Mutations in a nanobody against a probable thymidylate kinase

The target is a probable thymidylate kinase from Methanobrevibacter smithii.

Target sequence: MYIVFEGIDGAGKSTQINLLKDWLDQNGFDVETVVEPTDSEVGKLIRKILQRPDATTDRIQKTLGLLFAADRMLIMDKLNDDSKVILSDRSFISSLAYQEPAEWIEQINKYAKEPDLVLLLDVDVKTSVNRCSKEDEFENEEFLSKVKANYLDLISNFNHEIIDASTGVNKVSTDIKKAVAPYMGICPDCIR

Starting nanobody, numbered sequentially along the chain: EVQLVESGGGVVQPGGSLRLSCAASGFTFSDYPMYWYRQAAGIERELIASISIDGSTYYVDSVKGRFTISRDNSENTMYLQMNSLRAEDTGLYYCAKLSQRPEDLLGINLAGYLVWGQGTLVTVSS

Computed backbone of the complex, before any changes:
Amino acid sequence: MYIVFEGIDGAGKSTQINLLKDWLDQNGFDVETVVEPTDSEVGKLIRKILQRPDATTDRIQKTLGLLFAADRMLIMDKLNDDSKVILSDRSFISSLAYQEPAEWIEQINKYAKEPDLVLLLDVDVKTSVNRCSKEDEFENEEFLSKVKANYLDLISNFNHEIIDASTGVNKVSTDIKKAVAPYMGICPDCIR
Amino acid sequence: EVQLVESGGGVVQPGGSLRLSCAASGFTFSDYPMYWYRQAAGIERELIASISIDGSTYYVDSVKGRFTISRDNSENTMYLQMNSLRAEDTGLYYCAKLSQRPEDLLGINLAGYLVWGQGTLVTVSS
């Protein structure tokens, strides 16, 4: 079972992954978490390249696109382990939502593992900014709004649930458990 | 609040020199790479020079050898020394930074996270 968490920064993905992992562990599942970029040698290289003075150039952005694709390919045996529940913070869907040009990003991720369930943690751009930092960045709001629109279009191709991430940590966790429960053979109406 | 204020633009003859400044406030300047972009009339902003936190630099070929980027972390200021100016150097020059430190970003589409100053006009004409 491969479940991916998607959404803009400030949506609370890491907190919710940990809460869902704990709940699935208590229900007797073998759960493993993944964060992209990973701790592989490719993931480490991604973090180094982000520090380069030319990192915002088209050539380096395209290089990063290839490296993200390579990084997720290195863990394909982990993602394909049917004996486990894999909870991933991001996937190739993040690459498609954020990176350009979309056709090329799609092609380089052609063999990426498709998720069994996409959990889109939906938070408005205003709430995201308040959770991260106070910055007056109309261009960032415009960019993040475009990313949100891309997510909504992309997830229509997958089993997905849109979770209102503005409702507080415990409510968001309950909503996620209810969304996941049918996929695990757990009664969703029994979740409090 | 984050502010980036460019200065030092003006009118100069071909072959002349200008020094641009970007005064920064509202963030820890030394934690951020800094960027100079140029926008000629009717064209999108293009990166021309950048300087990382460790002082390493990048220049596009059209300005390499003529322009020098530098930073003074004690004054929270970035500079662009422009020598041997040409007519094609005419445009608005923008100071830019990422909205967050590179290691705090998702690493996906860094250019989408750029925050801009208001720009300073450079005109190279006889």
């Amino acid at each position: 079972m491969y479940i991916v968490f998607e959404g803009i920064d400030g949506a609370g993905k890491s907190t919710q992954i940990n809460l869902l992992k704990d709940w699935l562990d208590q229900n007797g599942f073998d759960v493993e978490t993944v964060v992209e970029p990973t701790d592989s040698e490719v993931g480490k290289l991604i973090r180094k390249i982000l520090q380069r003075p030319d990192a915002t150039t088209d050539r380096i952005q395209k290089t990063l696109g290839l490296l993200f694709a390579a990084d997720r390919m290195l863990i394909m045996d982990k993602l394909n382990d049917d004996s486990k529940v894999i909870l991933s913070d991001r996937s190739f869907i993040s690459s498609l939502a954020y990176q350009e040009p979309a056709e090329w990003i799609e092609q380089i991720n052609k063999y990426a593992k498709e998720p069994d369930l996409v959990l889109l943690l939906d938070v408005d751009v205003k709430t995201s900014v308040n959770r991260c930092s106070k910055e007056d960045e109309f261009e960032n709001e415009e960019f993040l709004s475009k990313v949100k629109a891309n997510y909504l279009d992309l997830i229509s191709n997958f089993n997905h649930e849109i979770i209102d991430a503005s409702t507080g940590v415990n409510k968001v966790s309950t909503d996620i458990k209810k969304a996941v429960a049918p996929y695990m053979g757990i009664c969703p109406d029994c979740i409090r | 609040e984050v502010q980036l204020v460019e200065s030092g633009g003006g009118v100069v003859q071909p072959g002349g020199s200008l020094r641009l400044s970007c005064a920064a406030s509202g963030f820890t300047f030394s934690d951020y790479p800094m960027y100079w972009y140029r926008q000629a009339a009717g064209i999108e902003r293009e990166l021309i020079a950048s300087i990382s936190i460790d002082g390493s630099t990048y220049y596009v070929d059209s300005v390499k050898g003529r322009f020098t980027i530098s930073r003074d972390n004690s004054e929270n200021t970035m500079y662009l020394q422009m020598n041997s100016l040409r007519a094609e150097d005419t445009g608005l020059y923008y100071c830019a930074k990422l909205s967050q430190r590179p290691e705090d970003l998702l690493g996906i589409n860094l250019a989408g996270y750029l925050v801009w100053g208001q720009g300073t006009l450079v005109t190279v004409s006889s």

No nanobody here has been made or assayed; all structures and binding outcomes are predictions.

1. Mutating glycine 107 to glutamate and leucine 110 to phenylalanine, both in the nanobody's CDR3, sends computed binding sharply down. Originally, Gly107 grazes target Leu50, Leu64 and Phe68, while Leu110 rests against target Leu50 and Ala55 and hydrogen-bonds through its backbone to target Gln61. The mutant has no reliable pose, and this design cannot separate the two mutations. The starting nanobody remains the incumbent, the best design so far and the basis for the next.

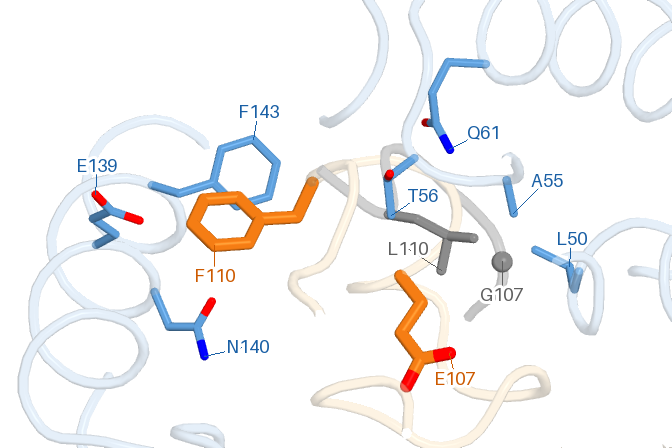
Glycine 107 to glutamate and leucine 110 to phenylalanine, with old side chains gray, new ones orange, and target residues including Leu50, Ala55 and Gln61 blue. Here and below, any dashes link polar atoms that lie close in one sampled model; the text counts only contacts that most of the models share.

2. With glycine 107 to methionine alone, computed binding again goes far down. Methionine should suit glycine's hydrophobic neighbors on the target, yet no dependable complex emerges. The position may lack room for a side chain.

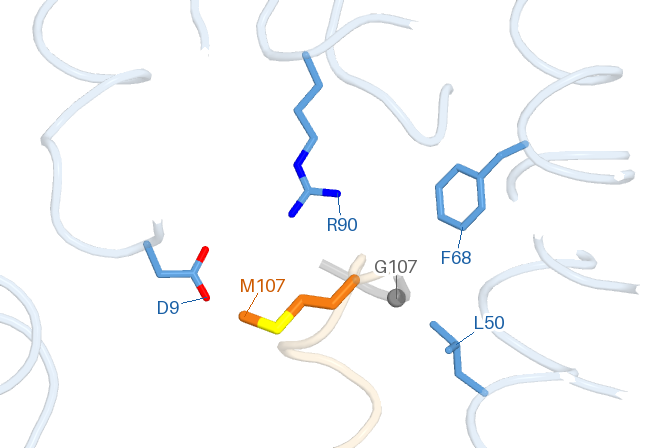
Glycine 107 to methionine, overlaid on the earlier pose near target Leu50 and Phe68.

3. Changing serine 99 to arginine in CDR3 brings computed binding down. Serine lightly contacts target Glu135 and Asn140, whereas the arginine design cannot be placed with confidence. A nearby acidic residue is apparently not enough to favor a long, positive side chain.

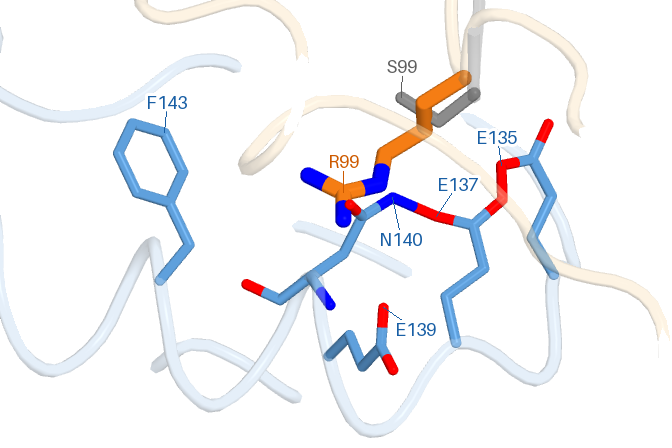
Serine 99 to arginine, overlaid on the earlier pose near target Glu135, Glu139 and Asn140.

4. On mutation of isoleucine 108 to phenylalanine in CDR3, computed binding goes up substantially. The ring retains isoleucine's contacts with target Phe68, Ser94, Tyr98 and Gln99 and also reaches Arg90 and Ser95, while its backbone gains a hydrogen bond to target Gln99. The larger, flat side chain probably fills this partly aromatic pocket better. Among other shifts, nanobody Leu110 and Ala111 settle against target Thr56, and nanobody Asn109 loses its backbone hydrogen bond to target Gln61. This design becomes the incumbent.

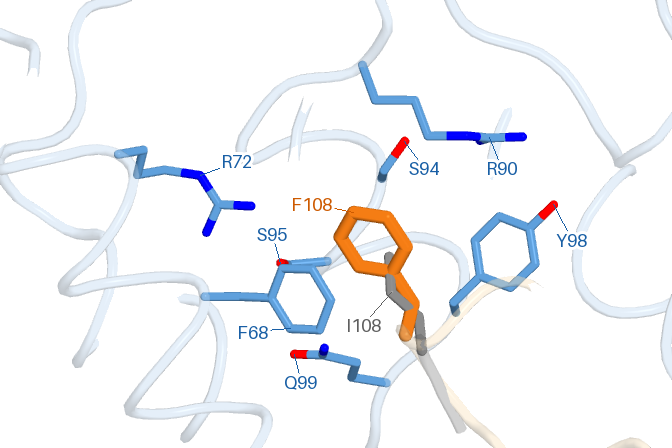
Isoleucine 108 to phenylalanine among target Phe68, Arg90, Ser94, Ser95, Tyr98 and Gln99.

5. Glycine 107 to isoleucine takes computed binding steeply down. Glycine's glancing contacts with target Leu50, Leu64 and Phe68 give way to an uncertain pose. Charged, flexible and branched replacements all accompany large losses, suggesting tight space or a backbone conformation that only glycine adopts easily.

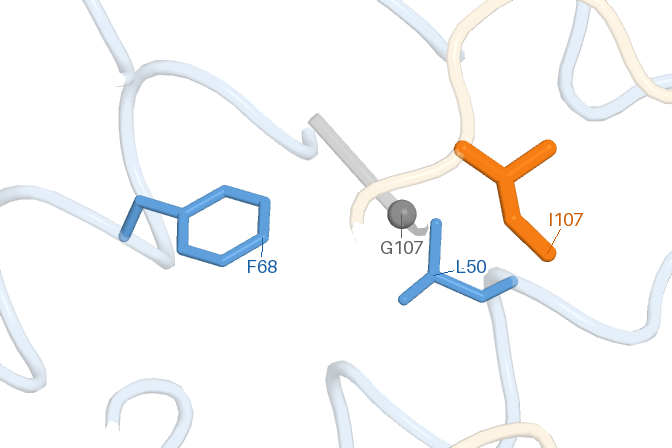
Glycine 107 to isoleucine beside target Leu50 and Phe68.

6. After mutation of leucine 106 to isoleucine in CDR3, computed binding is far down. Leucine lies against target Asp9, Arg90 and Tyr98; its isomer yields no trustworthy pose. Since size is conserved, branching next to the backbone may be what disturbs the fit.

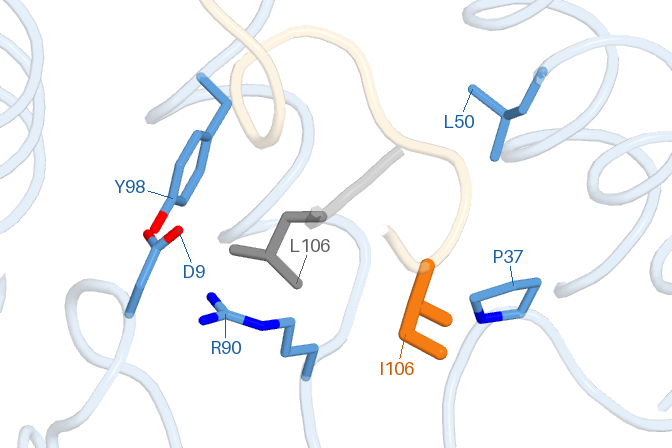
Leucine 106 to isoleucine, superposed on the earlier pose with target Asp9, Arg90 and Tyr98.

7. Glycine 112 to asparagine, also in CDR3, drives computed binding strongly down. Glycine brushes target Phe143, but the mutant docks differently, with asparagine only skimming target Leu50 and Thr56. The original arrangement may depend on glycine's small size or flexibility.

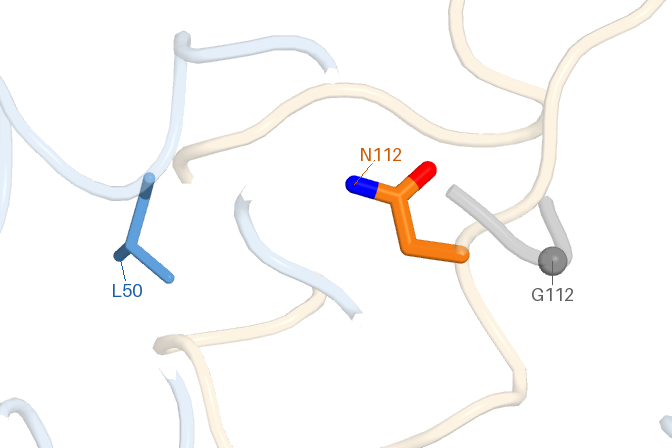
Glycine 112 to asparagine near target Leu50, with the old nanobody laid onto the new pose.

8. For leucine 114 to valine in CDR3, computed binding goes down by a wide margin. Leucine contacts target Thr56, and the valine design has no well-defined placement. The shorter side chain may fail to reach that threonine or to support the loop.

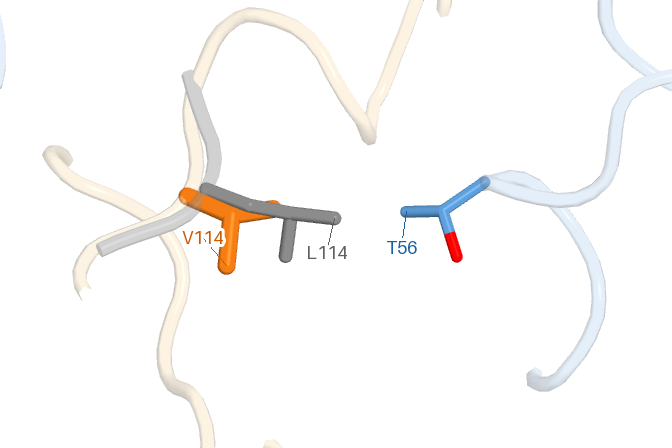
Leucine 114 to valine, superposed on the earlier pose beside target Thr56.

9. Pairing tyrosine 113 to arginine with leucine 114 to asparagine sends computed binding far down. In the incumbent, Tyr113 hydrogen-bonds to target Asp9 and leans on target Phe143, while Leu114 meets target Thr56. No reliable pose remains. Losing aromatic and aliphatic packing is a plausible cause, though neither mutation is isolated.

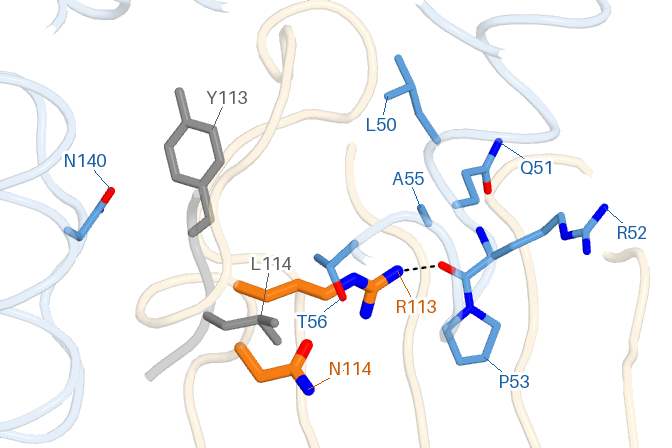
Tyrosine 113 to arginine and leucine 114 to asparagine, with target Leu50, Thr56 and Asn140.

10. Glutamine 100 to tryptophan in CDR3 leaves computed binding essentially unchanged. Tryptophan keeps glutamine's contact with target Cys132 and adds target Asp9. Nanobody Leu110 regains target Leu50, while nanobody Leu106 loses target Tyr98. These shifts may cancel, and the mutation is not carried forward.

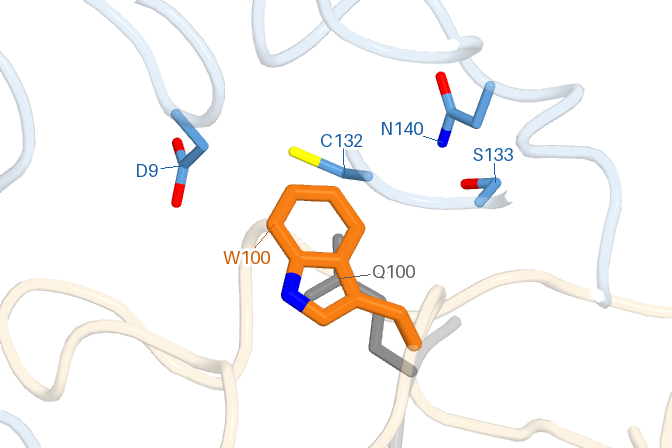
Glutamine 100 to tryptophan near target Asp9 and Cys132.

11. With glutamine 100 to serine and proline 102 to valine together in CDR3, computed binding goes up. Serine gives up the contact with target Cys132, whereas valine meets target Leu50 and Gln51, where proline has no consistent partner. Nanobody Tyr58 and Leu110 also recover contacts with target Thr57 and Leu50, respectively. New hydrophobic packing or release of proline's backbone constraint could contribute, but the gain can be assigned only to the pair. Both mutations join Phe108 in the new incumbent.

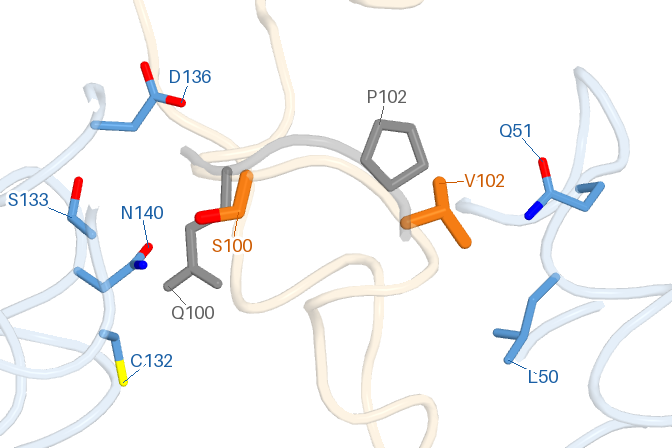
Glutamine 100 to serine and proline 102 to valine, with target Leu50, Gln51 and Cys132.

12. Alanine 111 to threonine plus glycine 112 to phenylalanine brings computed binding sharply down. Alanine sits against target Thr56 and Gln61, and glycine grazes target Asn140 and Phe143; the mutant's placement is uncertain. Crowding in this stretch of CDR3 would agree with design 7, although either mutation could be responsible.

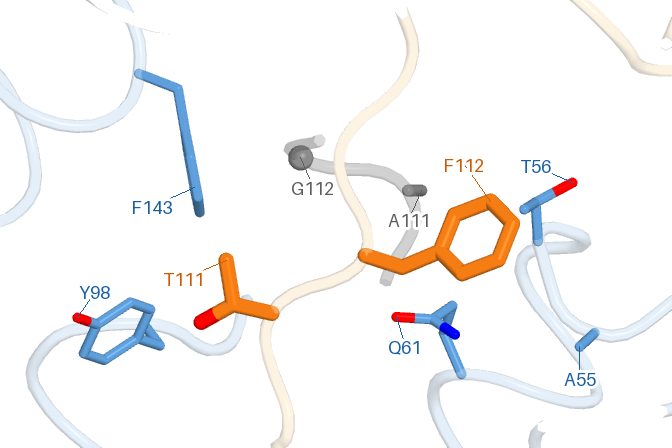
Alanine 111 to threonine and glycine 112 to phenylalanine, overlaid on the earlier pose near target Thr56, Gln61 and Phe143.

13. When leucine 110 to phenylalanine is the only mutation, computed binding goes far down. Leucine nestles against target Leu50 and Thr56, with its backbone hydrogen-bonded to target Gln61. Phenylalanine gives no dependable pose, perhaps because its rigid ring does not fit. This mutation may therefore also contribute to the loss in design 1.

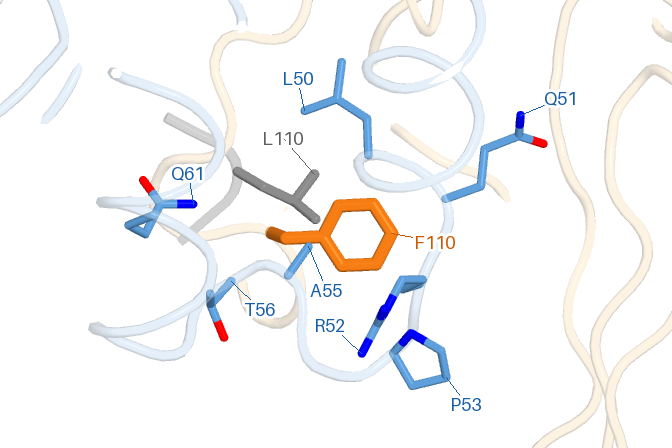
Leucine 110 to phenylalanine among target Leu50, Thr56 and Gln61.

14. Combining valine 102 to phenylalanine with tyrosine 113 to phenylalanine moves computed binding down. Phe102 keeps valine's partners, target Leu50 and Gln51. Phe113 still touches target Asp9 and Phe143 and adds Tyr98 and Leu144, but lacks the hydroxyl that bonds to Asp9. Elsewhere, nanobody Leu110 loses target Leu50, and new contacts include a hydrogen bond from nanobody Thr28 to target Asp136. The missing hydroxyl may outweigh these gains, though an effect of Phe102 cannot be excluded.

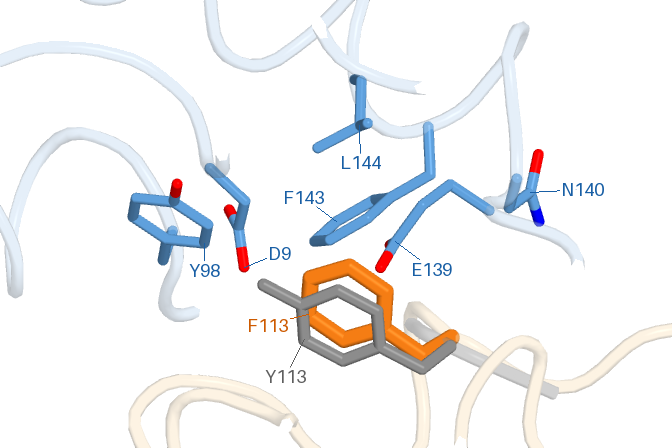
Tyrosine 113 to phenylalanine with target Asp9, Tyr98, Phe143 and Leu144.

15. With threonine 57 to valine in CDR2 and tyrosine 113 to glutamine in CDR3, computed binding goes steeply down. Either residue at nanobody position 57 only brushes target Pro53. Gln113 retains target Phe143 but loses both packing and hydrogen bonding with target Asp9, and nanobody Leu110 and Leu114 lose target Thr56. The contacts point toward position 113 as the cause without establishing it.

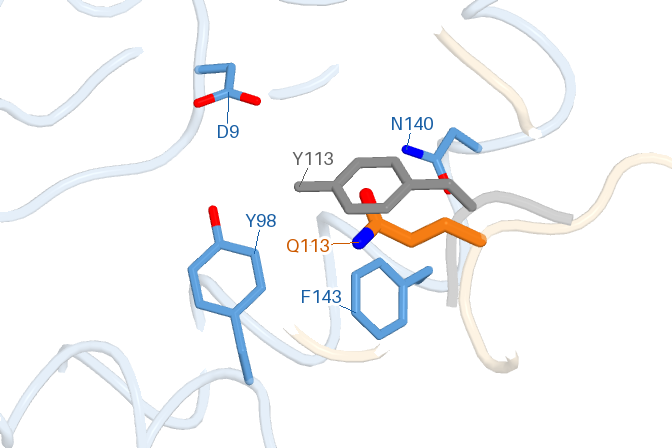
Tyrosine 113 to glutamine with target Asp9, Tyr98 and Phe143.

16. Leucine 106 to isoleucine, now alongside Ser100 and Val102, takes computed binding far down. Leucine's contacts with target Asp9, Arg90 and Tyr98 again give way to an unreliable pose. The repeated result suggests that shape matters here beyond hydrophobicity.

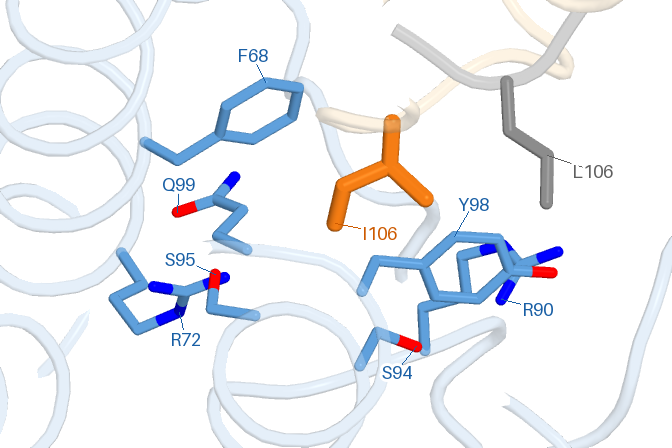
Leucine 106 to isoleucine with target Phe68, Arg90 and Tyr98.

Design 11 is the best overall, with computed binding far above that of the starting nanobody and a confidently predicted interface. It carries isoleucine 108 to phenylalanine, glutamine 100 to serine and proline 102 to valine.

Final sequence: EVQLVESGGGVVQPGGSLRLSCAASGFTFSDYPMYWYRQAAGIERELIASISIDGSTYYVDSVKGRFTISRDNSENTMYLQMNSLRAEDTGLYYCAKLSSRVEDLLGFNLAGYLVWGQGTLVTVSS

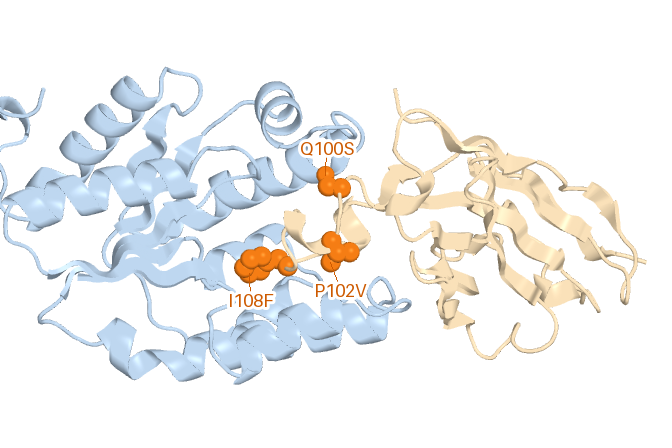
The final complex, with the target pale blue, the nanobody pale orange and side chains that differ from the start as orange spheres.

The predictions favor an interface carried mainly by CDR3. Nanobody position 108 prefers phenylalanine's aromatic ring in the pocket around target Phe68 and Tyr98. Leucine suits position 106 against target Asp9, Arg90 and Tyr98, and positions 110 and 114 around target Thr56. Tyrosine appears best at 113, offering a ring to target Phe143 and a hydroxyl to target Asp9, though that evidence comes from paired mutations. Small, polar Ser100 and hydrophobic Val102 are favored together. Outside CDR3, nanobody Tyr35, Tyr37, Leu47, Ser50 and Tyr58 cover the target stretch from Pro53 to Thr57, with alternatives unexplored.

The predictions argue against replacing nanobody Gly107 or Gly112, placing arginine at 99 or phenylalanine at 110, and introducing branching next to the backbone at 106 or 114. Added bulk appears to help only where the target has a matching space for it.